# Shaping a nanobody against a small helical protein

How does a nanobody hold on to a surface where oily side chains lie right beside charged ones? The target, a cytoplasmic protein from Spirochaetota, poses that problem with a mostly helical site in which leucines and isoleucines mingle with acidic residues. A binder has to cover the hydrocarbon while leaving the charges either water or a polar partner. All structures and binding outcomes here are computed predictions, and none comes from an experiment.

Target sequence: MDIELLKKIAAYRMPFGKYSGRLLLQIPDEYFIWFSHKGYPEGELGEIMQIVYQLKVDGLTYLFDTLR

Starting nanobody: QVQLVESGGGVVQPGRSLRLSCAASGSISSIFVMGWYRQAPGKQRELVASISISGDITNYADSVKGRFTISRDNSKNTMYLQMNSLKPEDTAVYYCYAYVITRTSSGRLILVGYWGQGTQVTVSS

Modelled complex:
Amino acid sequence: MDIELLKKIAAYRMPFGKYSGRLLLQIPDEYFIWFSHKGYPEGELGEIMQIVYQLKVDGLTYLFDTLR
Amino acid sequence: QVQLVESGGGVVQPGRSLRLSCAASGSISSIFVMGWYRQAPGKQRELVASISISGDITNYADSVKGRFTISRDNSKNTMYLQMNSLKPEDTAVYYCYAYVITRTSSGRLILVGYWGQGTQVTVSS
């Protein structure tokens, strides 16, 4: 298990927009849906956003509750 | 690159118990969560239980809380689902799953899911 990768995801914050500074895990699902239609940001931000959204869809974000 | 093999399904009477096993092999070091879902004919799949790879964090569907227990034996790379007080409505094919966070050859960070072929659990009087 790569715990450092999980900690990185748990602490990842949105760098711009309506939810700038907000933990990705705490951003409402609708914002991720909007990006899925428009296209996610390039780079690691977009990669992590897609992971977070899939975990939200699957009800697995609770796994990060103790990592922050 | 992860293989999952379920076992332990069968036919039992209501009120009895079964224990499902899911053995993981291959590139398993990147798995961060394992779990079970089930699907009965004509119904949507239901997430039954999940467990973090450390074994410290578990979650259960309301329909199975208090009756089912998920656990993991790290020495055998095997996950278990102990199913007690079985009911006819627990009849389904049970699938184990695992999620991996990894990088592609180009360096992109991705989430990859793996699923077993399923094991039938039938609870009938």
């Amino acid at each position: 298990m790569d715990i450092e990768l999980l900690k990185k995801i748990a602490a990842y914050r949105m760098p711009f927009g309506k939810y700038s500074g907000r933990l990705l895990l705490q951003i409402p699902d609708e914002y991720f849906i909007w990006f899925s239609h428009k296209g996610y940001p390039e780079g690691e931000l977009g990669e992590i956003m897609q992971i977070v959204y899939q975990l939200k869809v699957d009800g697995l974000t609770y796994l990060f509750d103790t990592l922050r | 690159q992860v293989q999952l093999v379920e076992s332990g399904g069968g036919v039992v009477q209501p009120g009895r118990s079964l224990r499902l096993s899911c053995a993981a092999s291959g590139s398993i070091s990147s798995i961060f969560v394992m779990g079970w879902y089930r699907q009965a004919p004509g119904k949507q799949r239901e997430l039954v239980a999940s467990i973090s790879i450390s074994g410290d964090i578990t979650n259960y569907a309301d329909s199975v809380k208090g009756r089912f227990t998920i656990s993991r034996d790290n020495s055998k790379n095997t996950m278990y689902l102990q199913m007690n007080s079985l009911k006819p409505e627990d009849t389904a094919v049970y699938y184990c799953y695992a999620y991996v966070i990894t990088r592609t050859s180009s360096g992109r960070l991705i989430l990859v899911g793996y699923w077993g072929q399923g094991t039938q659990v039938t609870v009938s009087s």

Residues are numbered sequentially along each chain, without an antibody numbering scheme. Every mutation is in the binder, and each trial is compared with the baseline, the best design up to that point.

## I101P

Binder I101, in CDR3, rests against the target's L5, I9 and I51. Should I101P be avoided? Yes, predicted binding drops sharply, and the model finds no convincing placement for the binder. Proline probably covers this hydrophobic patch poorly, and its ring may also force the loop out of shape.

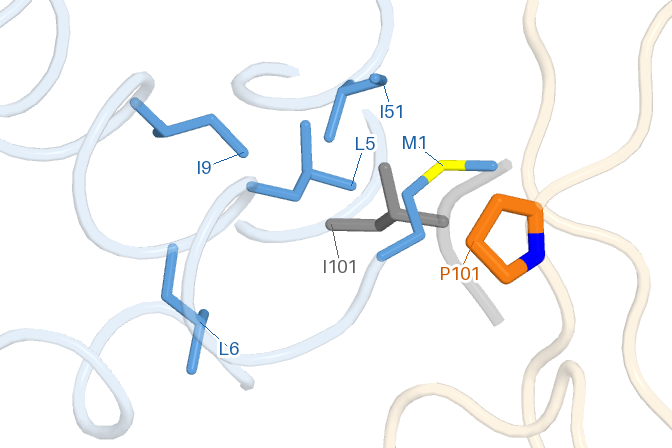
I101P is shown near target L5, I9 and I51, with the old side chain gray, the new one orange and target residues blue. Throughout, dashed lines are the polar contacts of just the one model drawn; the text counts only contacts that most of the models share.

## L111I

Further along CDR3, L111 lies against target I51, Q54 and L55. Is L111I likely to gain or lose affinity? Likely neither, as predicted affinity holds. Isoleucine meets the same residues, which suggests that this spot accepts either branching pattern. The baseline keeps leucine.

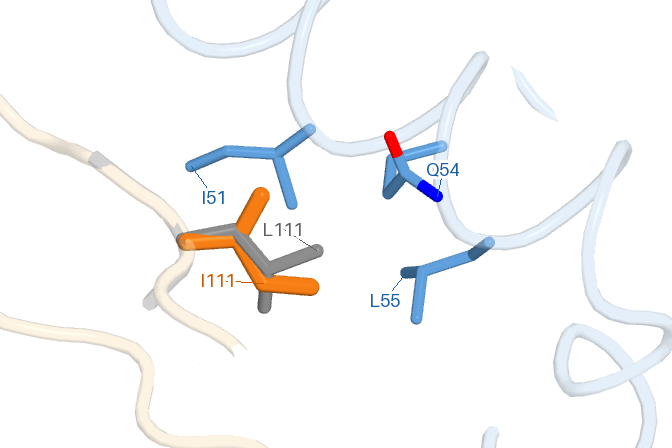
L111I is shown with target I51, Q54 and L55.

## T58M + N59I

In CDR2, T58 only grazes target Y62, while N59 packs against it. Can T58M + N59I out-bind the baseline? No, it falls short in the prediction.

Both new residues meet Y62 much as the old ones did. Binder Y37 gains a hydrogen bond to the backbone of target D58, but binder V33 loses touch with target L60. Losing the polar amide at 59 may matter, though this trial cannot separate the mutations.

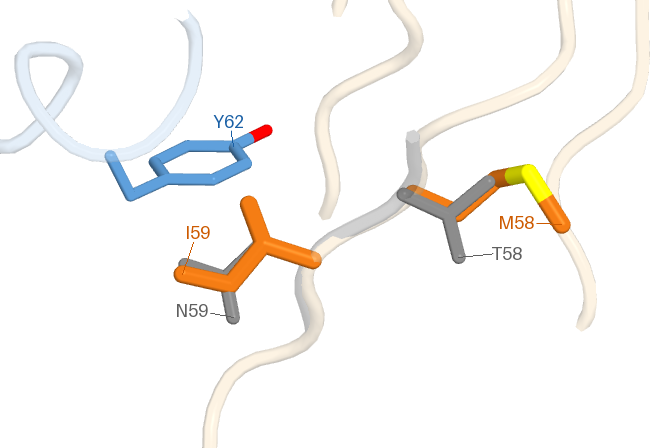
T58M + N59I is shown with target Y62.

## V100E

V100 sits in CDR3 and makes no lasting contact with the target. Is the nanobody a worse binder after V100E? No, it is predicted to bind better. Glutamate makes no lasting contact either, so the contacts do not explain the gain, and an effect on the loop's shape or charge is only a guess. V100E enters the baseline.

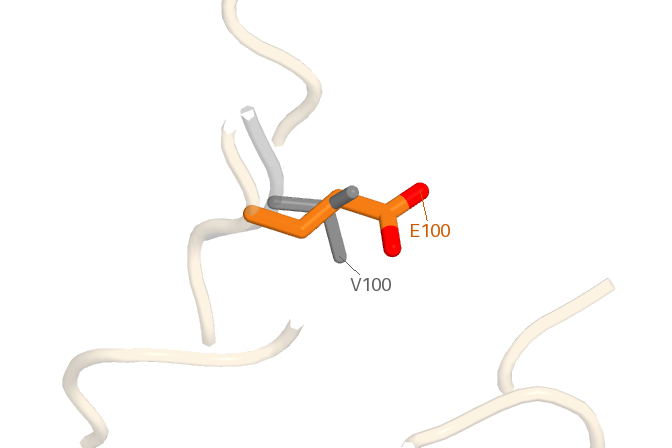
V100E is shown with no target residue close enough to be drawn.

## S52Q + T58R

CDR2 residues S52 and T58 brush target L63 and Y62, respectively. Should S52Q + T58R be avoided? Yes, modelled binding weakens.

Q52 packs on L63 and hydrogen-bonds to its backbone, but R58 has no steady partner, and binder I53 leaves target M1. The longer side chains may shift CDR2, at a cost the new bond does not repay.

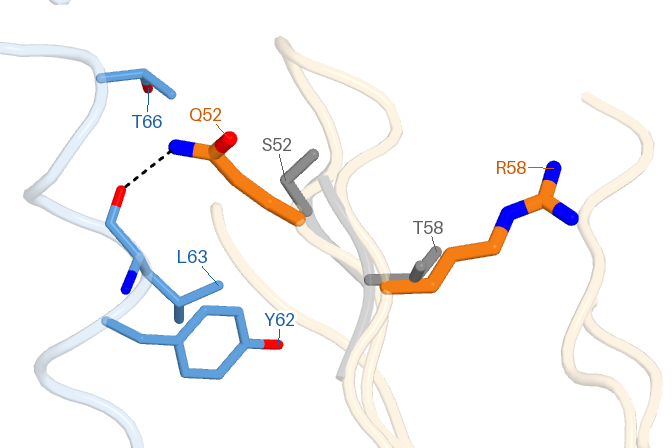
S52Q + T58R is shown with target Y62, L63 and T66.

## S52F + Y99N

S52 lightly touches target L63, while Y99 in CDR3 hydrogen-bonds to target D58 and lies against D58 and L60. Would you expect S52F + Y99N to gain or lose affinity? It is predicted to lose.

F52 reaches target L6, L63 and L67, but N99 gives up D58 and only skims L60. Binder F32, I53 and I57 also lose contacts with target L63, M1 and Y62, respectively. Asparagine is probably too short to replace tyrosine, and phenylalanine may crowd its neighbours.

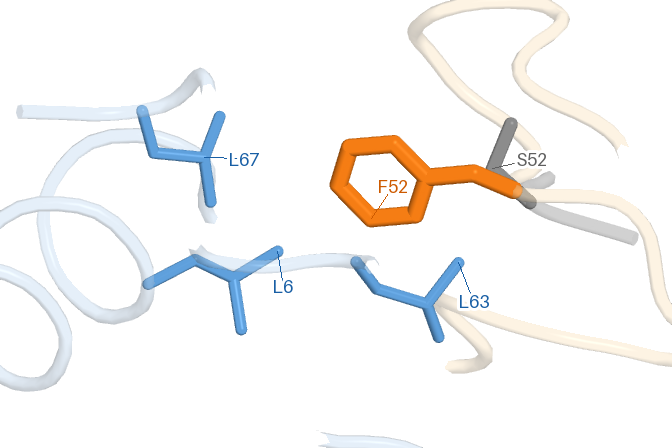
S52F is shown with target L6, L63 and L67.

## V33L + R108D

V33 in CDR1 packs against target L60 and L63, and R108 in CDR3 forms a salt bridge with target E47. Can V33L + R108D beat the baseline? No, its predicted binding is far weaker.

L33 keeps the same partners, while D108 sets a negative charge beside E47. Binder L109 gains contact with E47, and binder Y99 stops packing on target D58. Repulsion is a plausible cause, but the extra bulk at 33 could also contribute.

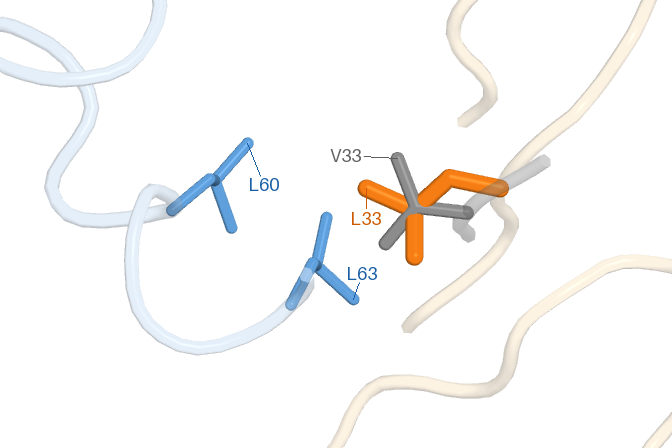
V33L is shown with target L60 and L63.

## I57Y + N59I

In CDR2, I57 rests on target Y62 and L63, and N59 on Y62. Does I57Y + N59I make a worse binder? Yes, much worse by the prediction.

I59 stays on Y62, but Y57 trades both old partners for target T66. Over in CDR3, I101 loses target I9, and R103 loses its salt bridge to target E44. The ring may fit badly enough to tilt the binder, although N59I, already part of a losing pair, may share the blame.

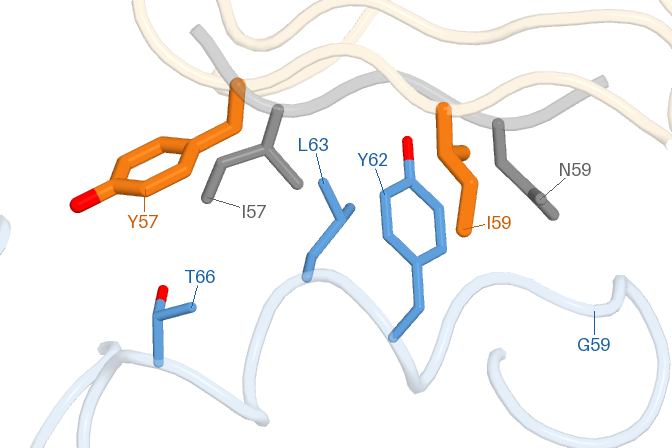
I57Y + N59I is shown with target G59, Y62, L63 and T66.

## I53H

I53 in CDR2 leans on M1, the target's first residue. Should I53H be avoided? Not necessarily, since the predicted effect is neutral. Histidine hardly reaches M1, so that packing seems to contribute little. The baseline keeps isoleucine.

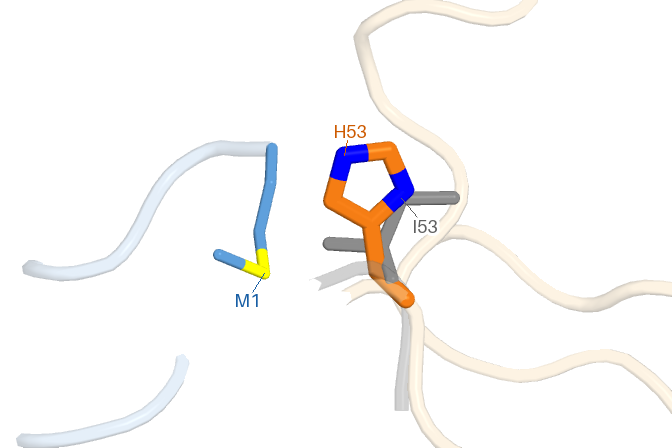
I53H is shown with target M1.

## S30R + I110V

S30 in CDR1 grazes target M1, and I110 in CDR3 grazes target I51. Is S30R + I110V likely to gain or lose affinity? The model expects a gain. The new residues touch the same partners just as lightly, so the contacts offer no explanation, and neither mutation can claim the credit alone. Both join the baseline.

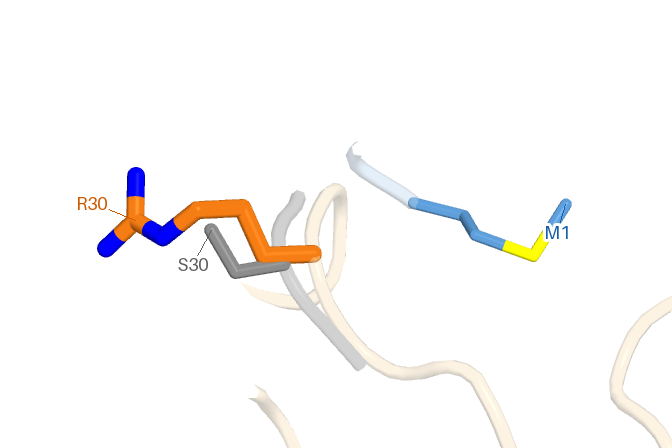
S30R is shown with target M1.

## V33Y + V110S

Binder V33 sits against target L60 and L63, while V110 just reaches target I51. Can V33Y + V110S out-bind the baseline? No, it is predicted to fall far short.

The new residues keep those partners, and binder R30 gains a salt bridge with target D2. However, binder S29 loses its backbone hydrogen bond to target M1, binder F32 leaves M1, and framework L47 leaves target D58. As with leucine, a larger residue at 33 may push the surfaces out of register, though serine at 110 could also unsettle CDR3.

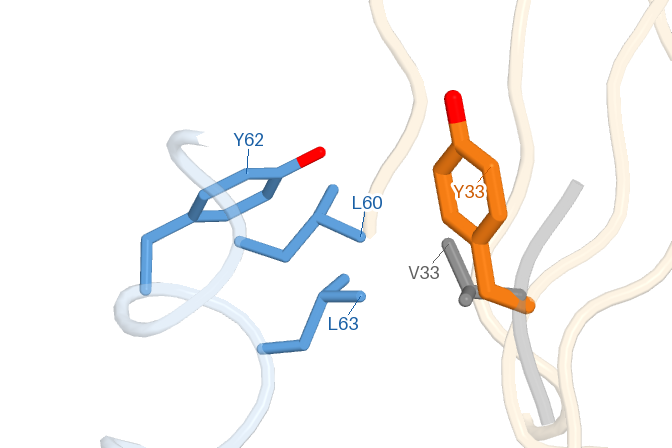
V33Y is shown with target L60, Y62 and L63.

## I57L + L109I

Binder I57 packs on target Y62 and L63. L109 in CDR3 lies against target L5, E44 and I48, with a backbone hydrogen bond to target E47. Is the binder worse after I57L + L109I? No, its computed binding improves.

L57 keeps both partners, and I109 keeps its own while adding target K8 and I51. Binder Y37 now hydrogen-bonds to target D58, N59 bonds to the backbone of target G59, and R103 packs on target L5. In exchange, binder F32 and L111 leave target L55, and I101 leaves target I51. Changing the branching at constant size probably lets the surfaces settle together better, though the share of each mutation is unknown. Both are carried forward.

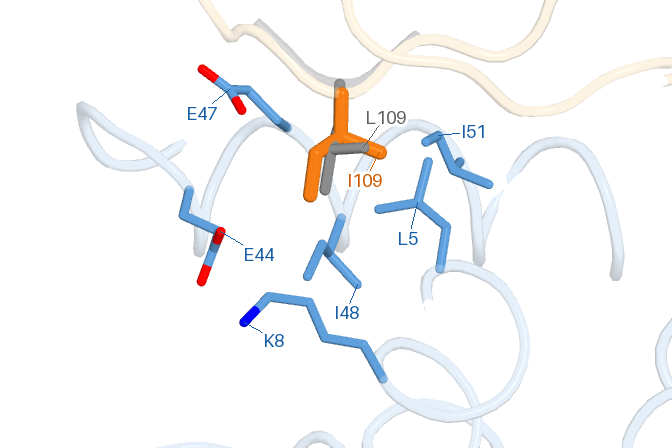
L109I is shown with target L5, K8, E44, E47, I48 and I51.

## S52K + V110I

Binder S52 now skims target Y62 and L63, and V110 skims target I51. Should S52K + V110I be avoided? Yes, predicted binding declines.

K52 packs on L63 and bonds to its backbone, while I110 still only brushes I51. Binder I53 and I101 regain target M1 and I51, respectively, so the contacts do not account for the loss. Position 52 may prefer a small residue, or restoring isoleucine at 110 may undo an earlier gain.

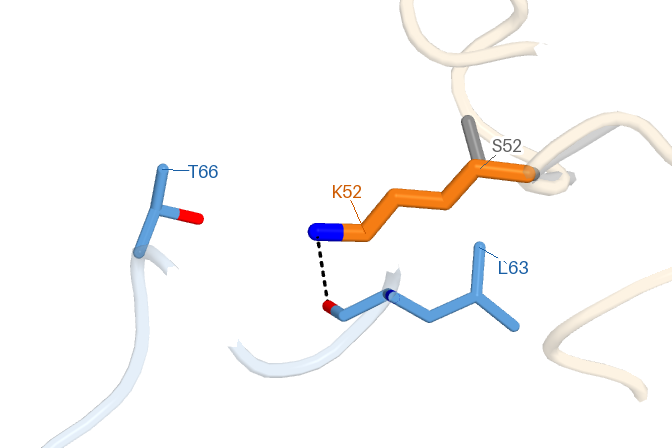
S52K is shown with target L63 and T66.

## T58M

Binder T58 has only a glancing contact with target Y62. Is T58M alone likely to gain or lose affinity? Neither, according to the model. Methionine touches Y62 just as lightly, and the baseline keeps threonine. This points to N59I as the cause of the earlier loss with T58M + N59I, although the baseline has changed since then.

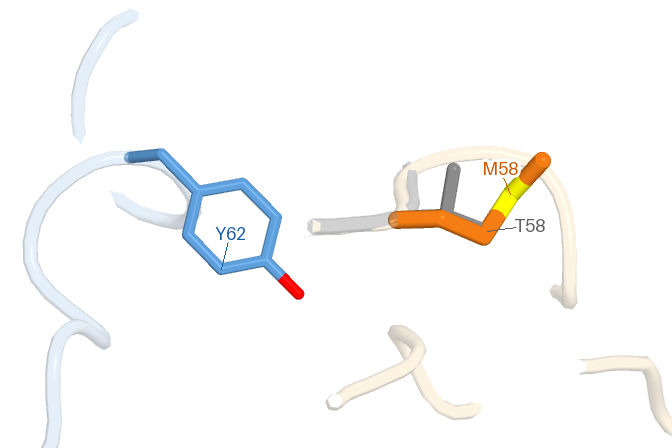
T58M is shown with target Y62.

## S52I + Y99G

S52 brushes target Y62 and L63, while binder Y99 hydrogen-bonds to target D58 and covers D58 and L60. Can S52I + Y99G outdo the baseline? No, modelled binding is far weaker.

I52 packs on L63, but G99 holds no steady contact. Binder Y37 switches from the side chain of D58 to its backbone, L47 leaves D58, and F32 leaves target F64. Binder Y97 and L111 pick up target L60 and L55, respectively. Removing the tyrosine probably leaves a gap that this rearrangement cannot fill, though enlarging 52 may also hurt.

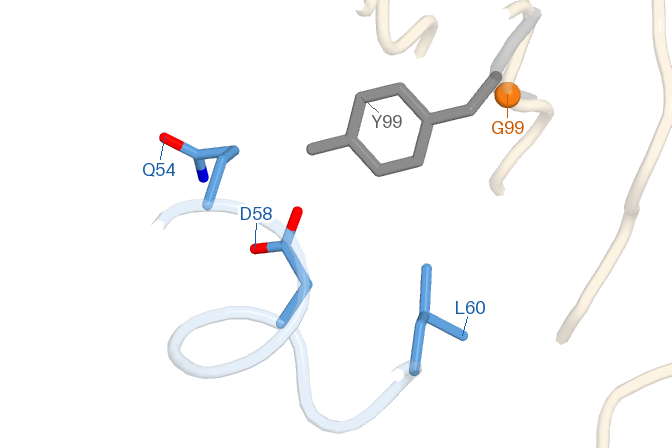
Y99G is shown with target Q54, D58 and L60.

## S29D + R108K

S29 in CDR1 makes a backbone-to-backbone hydrogen bond with target M1, and binder R108 rests on target E47. Is the nanobody a worse binder after S29D + R108K? No, it is predicted to bind about the same. Both contacts survive, presumably because the first relies on the main chain and lysine remains long and positive. Neither mutation is kept.

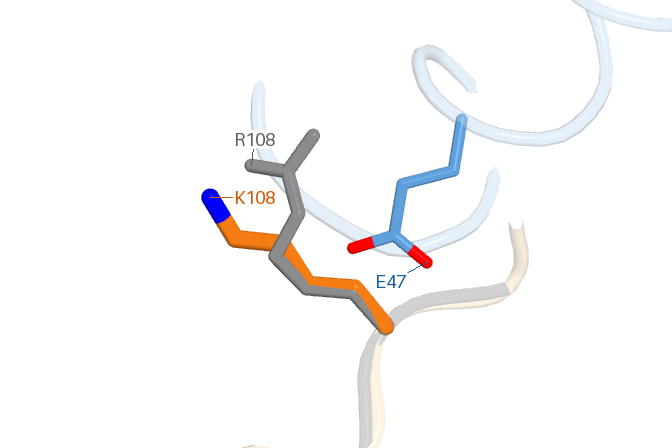
R108K is shown with target E47.

## The final design

The best design carries S30R + I57L + V100E + L109I + I110V. It is predicted to bind far better than the starting nanobody, with a confidently modelled interface.

Final sequence: QVQLVESGGGVVQPGRSLRLSCAASGSISRIFVMGWYRQAPGKQRELVASISISGDLTNYADSVKGRFTISRDNSKNTMYLQMNSLKPEDTAVYYCYAYEITRTSSGRIVLVGYWGQGTQVTVSS

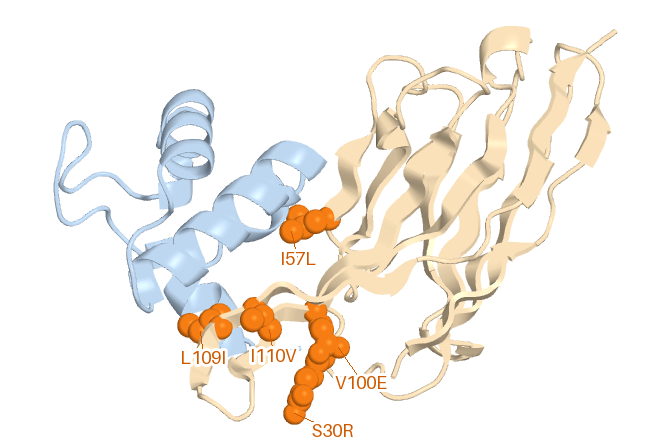
The final complex shows the target in pale blue and the binder in pale orange, with side chains that differ from the start as orange spheres.

## What this target wants

The predictions favor branched hydrophobic side chains in CDR3, with I101 on target L5, L6 and I9, I109 reaching target L5, I48 and I51, and leucine or isoleucine at 111 beside I51. In CDR1 and CDR2, F32, a compact V33 and L57 gather around target L63, with L57 also meeting Y62.

They also favor polar partners around that packing. Binder Y99 and Y37 hydrogen-bond to target D58, while binder S50 and N59 bond to target Y62 and G59, respectively. Binder R103 pairs with target E44, and arginine or lysine at 108 suits target E47. E100 and the R30 and V110 pair are favored for reasons the contacts do not reveal, while positions 29, 53 and 58 accept some change.

The clearest thing to avoid is proline at 101. The predictions also argue against enlarging 33 or 52, shrinking Y99, and placing tyrosine at 57, isoleucine at 59 or an acid at 108, though each of these was tried only alongside another mutation. On this surface, added contacts do not guarantee better predicted binding, so judge each side chain by how it fits with its neighbours.